Target, a VOC domain-containing protein (possibly a single domain of it): MITHFSKLTLQTVSIQGVHQVYADRLGFPISSQSDKQITFQVTPDFRLTFVEVYEPISPAHIAFQVPYSLFHESAKKIKESGLLIVRWEDGHDIDEEKGRLNLYFRDGDGNLLEIIAHEYVSEEVVEPSTPLHVLYLREVGCPVESVPVFTQWLKSNLSMKTYEDGDIFNFVISGTAHIVATWKNRPWIPIAMKALPPKMHVTFGTPDQTFLQKVRRRFEKSNVLFHSDAQELTFVKKGYSFSVIHTPEFAPDIPSKLQLPLSIST

Starting binder, a 118-residue nanobody (VHH): EVQLVESGGGLVQPGGSLTLSCAASGSIANALMAAWYRQAPGKKRELVAGILIIGHLVYADSVKGRFTISRDNAKNSVYLQMNSLRAEDTAVYYCAVIIDPESDGAHWGQGTLVTVSS

Folding the sequences together gives this model.
């Protein structure tokens, strides 16, 4: 099965602006840089890449999981960084409900960033990384025309799961990876910004080589246009570019040790 | 409806070069994917090279270092530069483009034959 997001590639209008936000203000370590591309090693298992473009970009939404016990330290680092904090209508910034904490902020390209923590996530399973204490990338927002169609495709072809199936918003989940399938005309909360589709490449990781072979067979049967080798399968779906890669160093029991509800065997 | 027309195929000797062109009837500037596929007699169609979202490039292992895909949005065209051609590169080459995010299918050209022979 898919266990995590391994890499995300986003657009930027300025590599220097990305460096200021992610390296200088947030303390993300750079793993590679050129004139047109920069990559951060956010955790041992997750890399974030930006590619410079000279056209308007649609902002993405992503959420970093942090430990519940360290959430306020992470929030303090973001507030002290000088980045734009997104506030709710009544002026509060940190949102809290039923053992969940969130903070939203923006980067220089207008991406809607989030740190999120949940009481149920077991600590000490994954080492926190960077000054923000990132455990893993939790959420990637994917605005689509039809949430039910996209959700069902992800469930059938990638063996992903949902808590429930809604018409305009779903978390579509495998391991730590949460695709946020949202209707393209639904505003992102806490702001009233329309959820426009970003151009991005989303890479899932799996430690299970036989899972890649299973997905390949599914795509051959359904005539999905894809490219594959022994370690990677790449395809396009609903305007988004995806890869599933073999990540043998990722322990397959991490999602269940984290006590993620859909990763606990029943 | 976008139409794709391949050209540039022909007979070439081993070690030679060809440039394939794919002309689109409409804009491909916002294409989600532009690619070249090939099909040899008795074999399945296979990806040769692709340009994905954000300019991400994909090449079949058999053509890496010899083939280069490119795109000219002003001319609504996709190109495949083929160098150091071998007999096993003999195939019908097809252009494919994905434009509409709500359609999961590609638009395909009719193909152009490349024959590598002494």
């Amino acid at each position: 099965m898919i266990t995590h997001f391994s890499k995300l590639t986003l657009q930027t209008v300025s590599i220097q602006g990305v460096h200021q936000v992610y390296a200088d203000r947030l303390g993300f370590p750079i793993s590679s840089q050129s004139d047109k591309q920069i990559t951060f090693q956010v955790t041992p298992d997750f890399r974030l890449t930006f590619v410079e473009v000279y056209e308007p970009i649609s902002p993405a939404h992503i959420a970093f999981q942090v430990p519940y016990s360290l959430f306020h330290e992470s929030a303090k680092k973001i507030k002290e960084s000088g980045l734009l904090i997104v506030r709710w209508e009544d002026g509060h910034d940190i949102d809290e409900e039923k053992g969940r904490l969130n903070l939203y902020f923006r980067d220089g390209d207008g991406n809607l960033l989030e740190i999120i923590a949940h009481e149920y996530v077991s600590e000490e399973v994954v080492e926190p990384s960077t000054p923000l204490h990132v455990l893993y990338l939790r959420e990637v927002g994917c605005p689509v025309e039809s949430v039910p169609v996209f959700t069902q495709w992800l469930k059938s072809n990638l063996s992903m799961k949902t808590y429930e199936d809604g018409d305009i918003f779903n978390f579509v989940i495998s391991g730590t990876a949460h695709i946020v399938a949202t209707w393209k005309n639904r505003p992102w909360i806490p702001i009233a910004m329309k959820a426009l589709p970003p151009k991005m490449h989303v890479t899932f990781g799996t430690p299970d080589q036989t899972f890649l072979q299973k997905v390949r067979r599914r795509f051959e049967k359904s005539n999905v246009l894809f490219h594959s080798d022994a370690q990677e399968l790449t395809f396009v779906k609903k305007g988004y570019s995806f890869s599933v890669i073999h990540t043998p160093e990722f322990a397959p029991d991490i999602p269940s040790k984290l006590q993620l509800p859909l990763s606990i065997s029943t | 409806e976008v139409q794709l027309v391949e050209s540039g195929g022909g007979l070439v000797q081993p070690g030679g070069s060809l440039t394939l062109s794919c002309a689109a009837s409409g804009s491909i500037a916002n294409a989600l994917m532009a690619a070249w596929y090939r099909q040899a007699p008795g074999k399945k169609r296979e990806l040769v090279a692709g340009i994905l979202i954000i300019g991400h490039l994909v090449y079949a292992d058999s053509v890496k270092g010899r083939f280069t895909i490119s795109r000219d949005n002003a001319k609504n065209s996709v190109y495949l530069q083929m160098n150091s051609l071998r007999a096993e590169d003999t195939a019908v080459y097809y252009c494919a483009v994905i434009i509409d995010p709500e359609s999961d299918g590609a638009h395909w050209g009719q193909g152009t034959l490349v024959t590598v022979s002494s």

The site lay mostly on β-strands of the target, including the stretch from Thr234 to Val236, and on loops carrying Lys199, Leu225, Lys238 and Gly239. The nanobody met it with all three CDRs and part of its framework. Residues are numbered sequentially along each chain, without an antibody numbering scheme. All structures and binding effects described here were computed, and none was measured. Each trial was made on the incumbent, the best design up to that point, and compared with it.

Trial 1 made the replacement Ile53→Gly in CDR2, and the modelled interface was essentially unchanged. The isoleucine had rested against target Lys199, Tyr240 and Ser241, whereas glycine kept no stable contact. Elsewhere, binder Lys64 gained a salt bridge to target Asp229, which may have offset the loss. The starting design remained the incumbent.

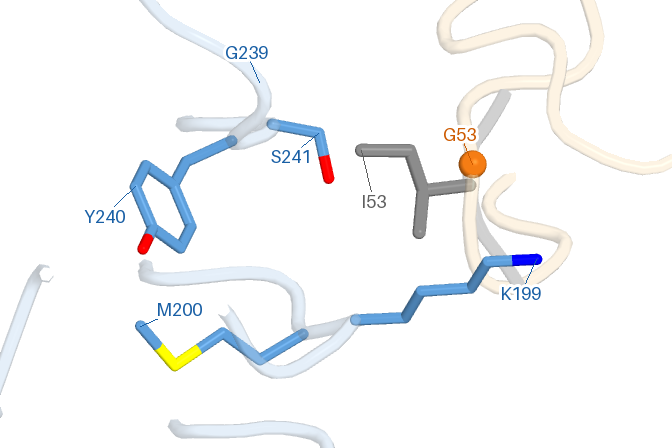
Ile53→Gly beside target Lys199, Tyr240 and Ser241, with the old side chain in gray, the new residue in orange and target residues in blue. Throughout, dashed lines are the polar contacts of just the one model drawn; the text follows the consensus of the predictions, so the two can differ.

Trial 2 introduced Leu32→Lys in CDR1, and the modelled interface deteriorated sharply. Leucine had lain against target Val236 and Gly239; with lysine, the nanobody could not be placed reliably. A plausible cause was the cost of bringing a positive charge onto an uncharged patch flanked by target lysines. The replacement was dropped.

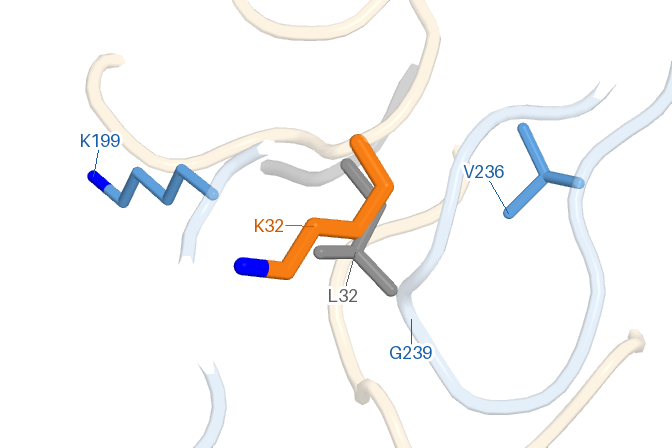
Leu32→Lys with target Lys199, Val236 and Gly239.

With Leu32→Gln in trial 3, the modelled interface improved. Glutamine preserved the contacts with target Val236 and Gly239 and added a hydrogen bond to the backbone of that glycine. Its neutral amide probably suited the spot because it could bond to the main chain without the charge that lysine had brought. This design became the incumbent.

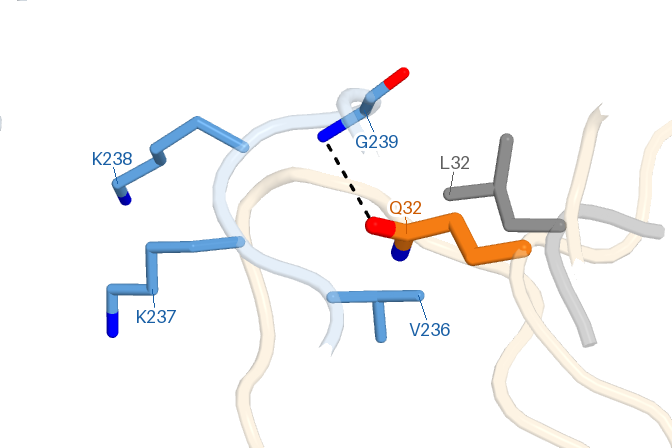
Leu32→Gln with the target segment from Val236 to Gly239.

Trial 4 combined Tyr59→Phe/Pro101→Leu and produced a large deterioration of the modelled interface. Tyr59 in CDR2 had only grazed target His227, while Pro101 in CDR3 had leaned on target Lys238. The variant had no dependable binding position. Proline restricts the backbone, so its removal may have loosened CDR3, but that effect could not be separated from the loss of the tyrosine hydroxyl. Neither replacement was kept.

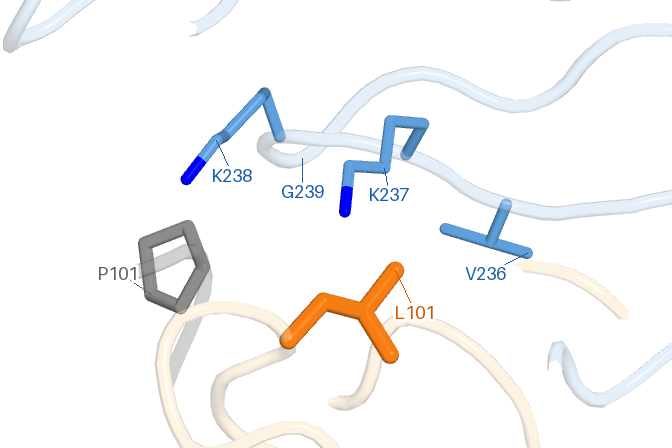
Pro101→Leu with target Val236, Lys237, Lys238 and Gly239.

In trial 5, Ile53→Thr made the modelled interface deteriorate. The incumbent's isoleucine sat against target Lys199 and Tyr240, but threonine only brushed target Met200, Gly239 and Ser241. Lost bulk alone was a poor explanation, since glycine had been tolerated in the starting design. Threonine may instead have brought in a hydroxyl with no good partner while lacking the freedom of glycine to adjust. Ile53 stayed.

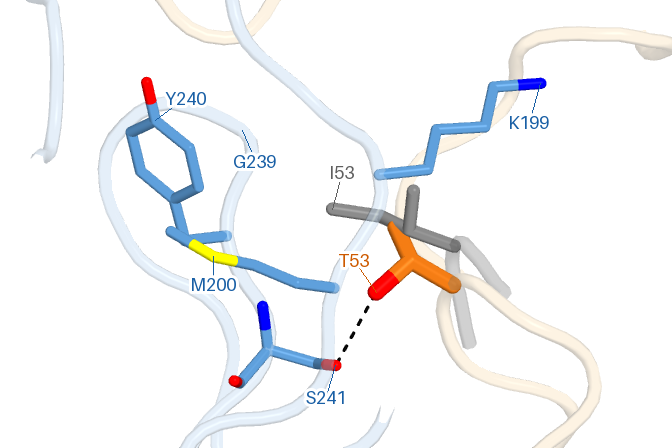
Ile53→Thr among target Lys199, Met200, Gly239, Tyr240 and Ser241.

Trial 6, Asp104→Glu in CDR3, left the modelled interface about where it was. Aspartate had formed a salt bridge with target Lys237, and the longer glutamate reached target Lys238 as well. The extra pairing brought no evident benefit, perhaps because water competes effectively for flexible charged side chains. The incumbent was retained.

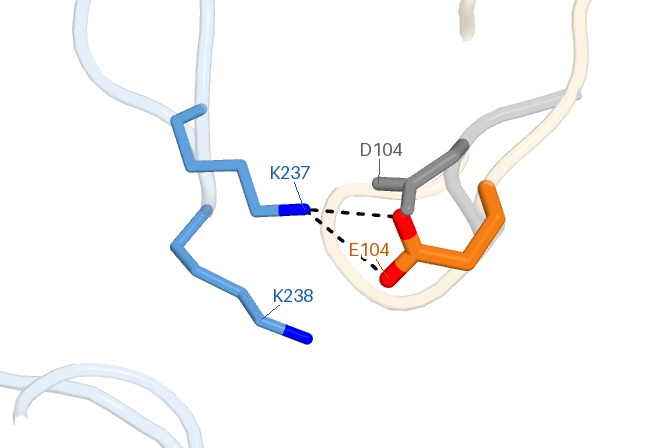
Asp104→Glu with target Lys237 and Lys238.

Trial 7 paired His56→Gln/Pro101→Trp, and the modelled interface deteriorated severely. His56 in CDR2 had contacted target His201, and binder Pro101 had contacted target Lys238; afterwards, no trustworthy arrangement of the complex emerged. As in trial 4, losing the proline could have disturbed CDR3, although an accompanying replacement again prevented a firm attribution. Both were discarded.

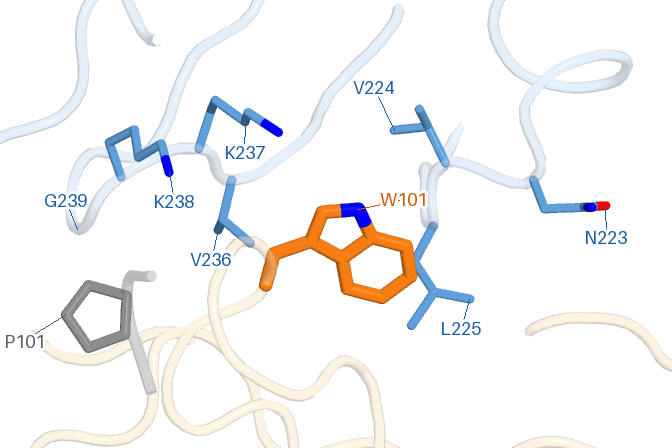
Pro101→Trp, with the variant superimposed on the earlier design's pose, near target Leu225 and Val236 to Gly239.

After Asn30→Trp in trial 8, the modelled interface deteriorated. This CDR1 asparagine had hydrogen-bonded to target Lys199. Tryptophan lay against the same lysine without that bond, and binder Asp104 gained packing contact with target Lys237. The result suggested that a small polar partner served the target's Lys199 better than a broad ring, and Asn30 was kept.

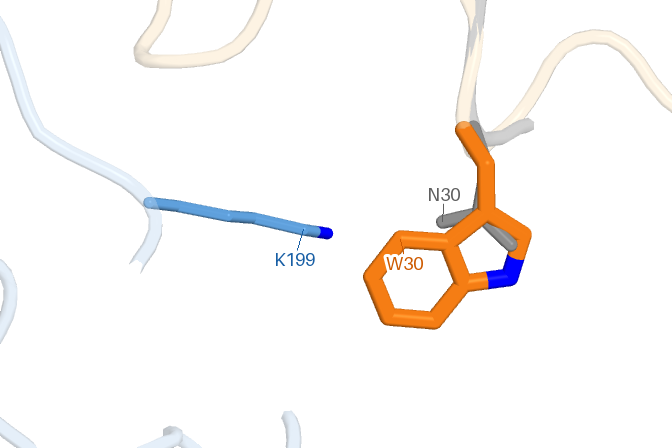
Asn30→Trp next to target Lys199.

Trial 9 brought Leu52→Phe/His56→Tyr into CDR2, and the modelled interface improved. Leu52 had touched target Thr234, Val236 and Ser241, while phenylalanine lay along the consecutive strand residues Thr234, Phe235 and Val236. Binder Tyr56 maintained the contact with target His201, reached target Thr234 and hydrogen-bonded to target Glu232. Elsewhere, binder Ile53 gained contact with target Ser241, and binder Gln32 lost its hydrogen bond to the backbone of target Gly239. The larger side chains probably covered the strand surface more fully, though this trial alone could not divide the credit. Both passed into the new incumbent.

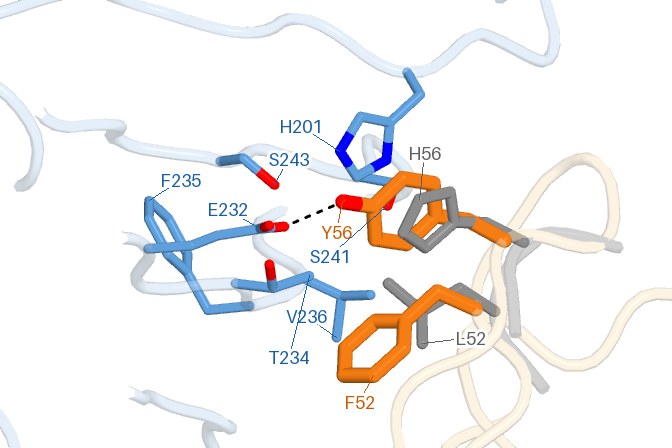
Leu52→Phe/His56→Tyr with target His201, Glu232 and Thr234 to Val236.

Ile54→Leu, in trial 10, improved the modelled interface. Both side chains at this CDR2 position met target Thr9, Leu10 and Gln11, but leucine exchanged a contact with target Val51 for contacts with target Lys199 and Met200. The neighbouring binder Ile53 ceased to touch target Gly239. Because leucine and isoleucine are isomers, the gain probably came from shape, with the branch set one carbon farther from the backbone. Leu54 was carried forward.

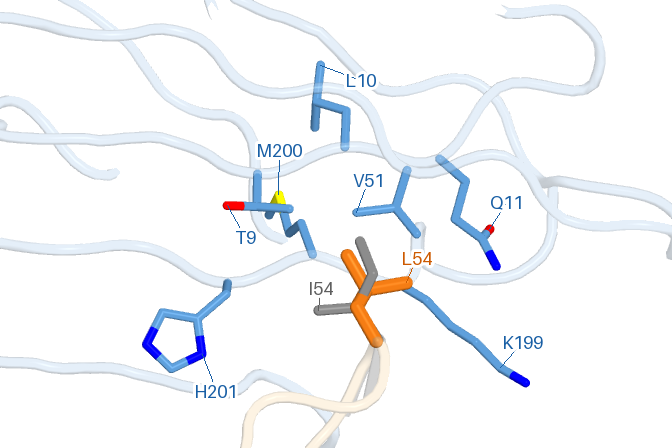
Ile54→Leu with target Thr9, Leu10, Gln11, Val51, Lys199 and Met200.

Trial 11 made the reversion Tyr56→His, and the modelled interface held roughly steady. Histidine gave up the packing against target Glu232 and Thr234, yet still touched target His201 and hydrogen-bonded to Glu232. Contacts also shifted elsewhere: binder Tyr37 took over from binder Ile98 at target Leu225, for example, and target Lys238 lost binder Pro101 but gained a salt bridge to binder Asp104. That tyrosine was dispensable here pointed to Phe52 as the likelier source of the gain in trial 9, although position 54 had changed in between. The incumbent kept Tyr56.

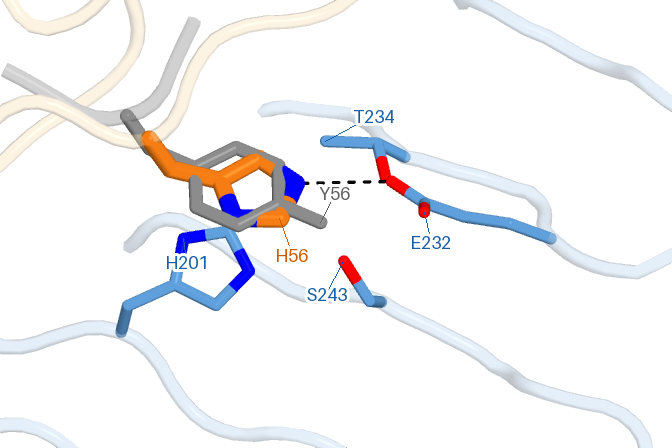
Tyr56→His with target His201, Glu232, Thr234 and Ser243.

Under Val58→Thr/Asp104→Glu in trial 12, the modelled interface deteriorated greatly. Threonine at this CDR2 position touched target His227 and Thr234, just as valine had, and neither acidic residue at binder position 104 held a lasting contact. Binder Tyr37 even gained contact with target Leu225, and binder Tyr59 a backbone hydrogen bond to target His227. These contacts did not explain the decline. The pair was not adopted.

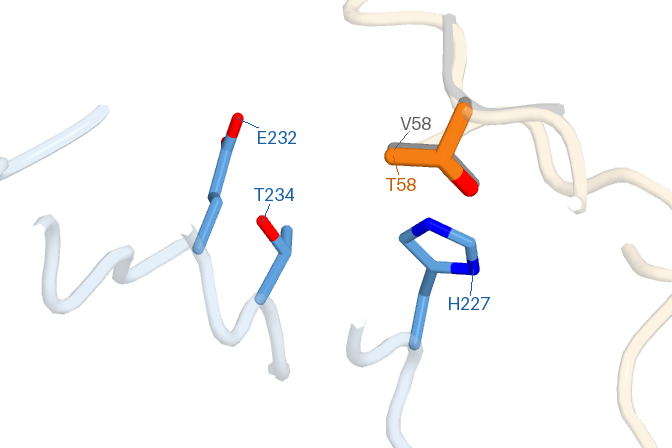
Val58→Thr with target His227, Glu232 and Thr234.

Trial 13 applied Phe52→Met/Tyr56→Ser, and a steep deterioration of the modelled interface followed. The binder's two rings had together covered target His201, Glu232 and Thr234 to Val236, and without them its placement became uncertain. A flexible methionine and a short serine presumably could not supply the same broad surface, but their separate effects were unresolved. The incumbent stood.

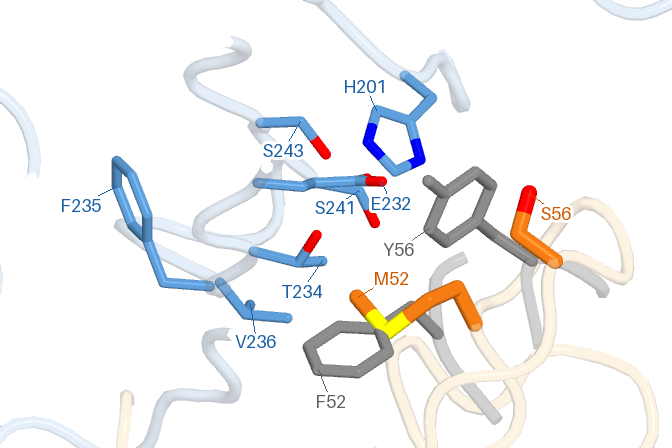
Phe52→Met/Tyr56→Ser with target His201, Glu232, Thr234, Phe235 and Val236.

Trial 14 made Val58→Thr alone, and the modelled interface deteriorated by a wide margin. This replacement was therefore enough to account for trial 12 without Asp104→Glu. The contacts with target His227 and Thr234 again persisted and offered no explanation. Threonine has nearly the shape of valine, with a hydroxyl in place of a methyl, so one possible cause was the cost of shielding that hydroxyl from water without a compensating hydrogen bond. Val58 was retained.

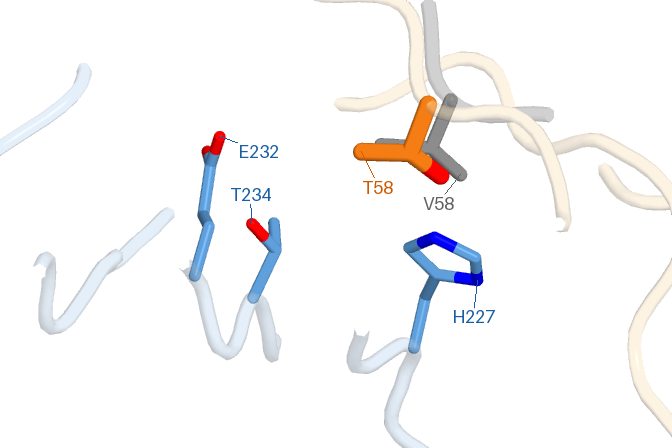
Val58→Thr beside target His227, Glu232 and Thr234.

The best design overall came from trial 10 and carried Leu32→Gln/Leu52→Phe/Ile54→Leu/His56→Tyr. Its modelled interface was greatly improved over that of the start and was predicted with moderate confidence.

Final sequence: EVQLVESGGGLVQPGGSLTLSCAASGSIANAQMAAWYRQAPGKKRELVAGIFILGYLVYADSVKGRFTISRDNAKNSVYLQMNSLRAEDTAVYYCAVIIDPESDGAHWGQGTLVTVSS

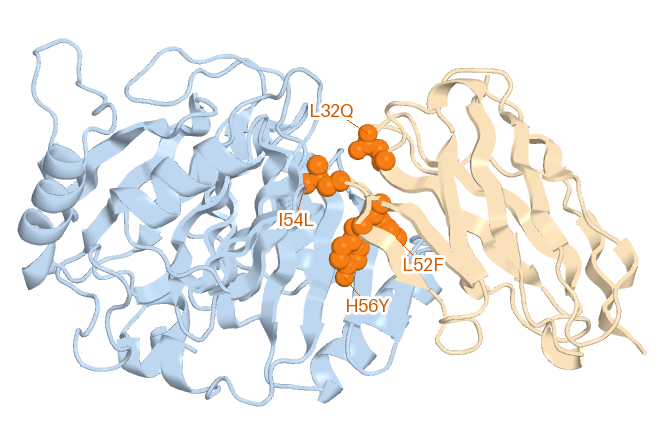
The whole final complex, with the target in pale blue, the binder in pale orange and the side chains that differ from the start as orange spheres.

For this target, the predictions favored a largely hydrophobic CDR2 spread across the strands. That meant an aromatic Phe52 over target Thr234 to Val236, Leu54 between target Thr9 to Gln11 and Lys199 to Met200, and a nonpolar Val58 against target His227 and Thr234. Binder position 56 accepted tyrosine or histidine, both rings able to meet target His201 and hydrogen-bond to target Glu232. Position 53 tolerated glycine as well as isoleucine. In CDR1, the predictions favored neutral amides, with Asn30 bonding to target Lys199 and Gln32 lying beside target Val236 and Gly239. Aspartate and glutamate served about equally at binder position 104.

The predictions disfavored lysine at binder position 32, tryptophan at 30, and threonine at 53 or, especially, 58. They also argued against giving up the rings at 52 and 56 together. Keeping Pro101 against target Lys238 appeared prudent, although its bulky substitutes had been tried only alongside other replacements.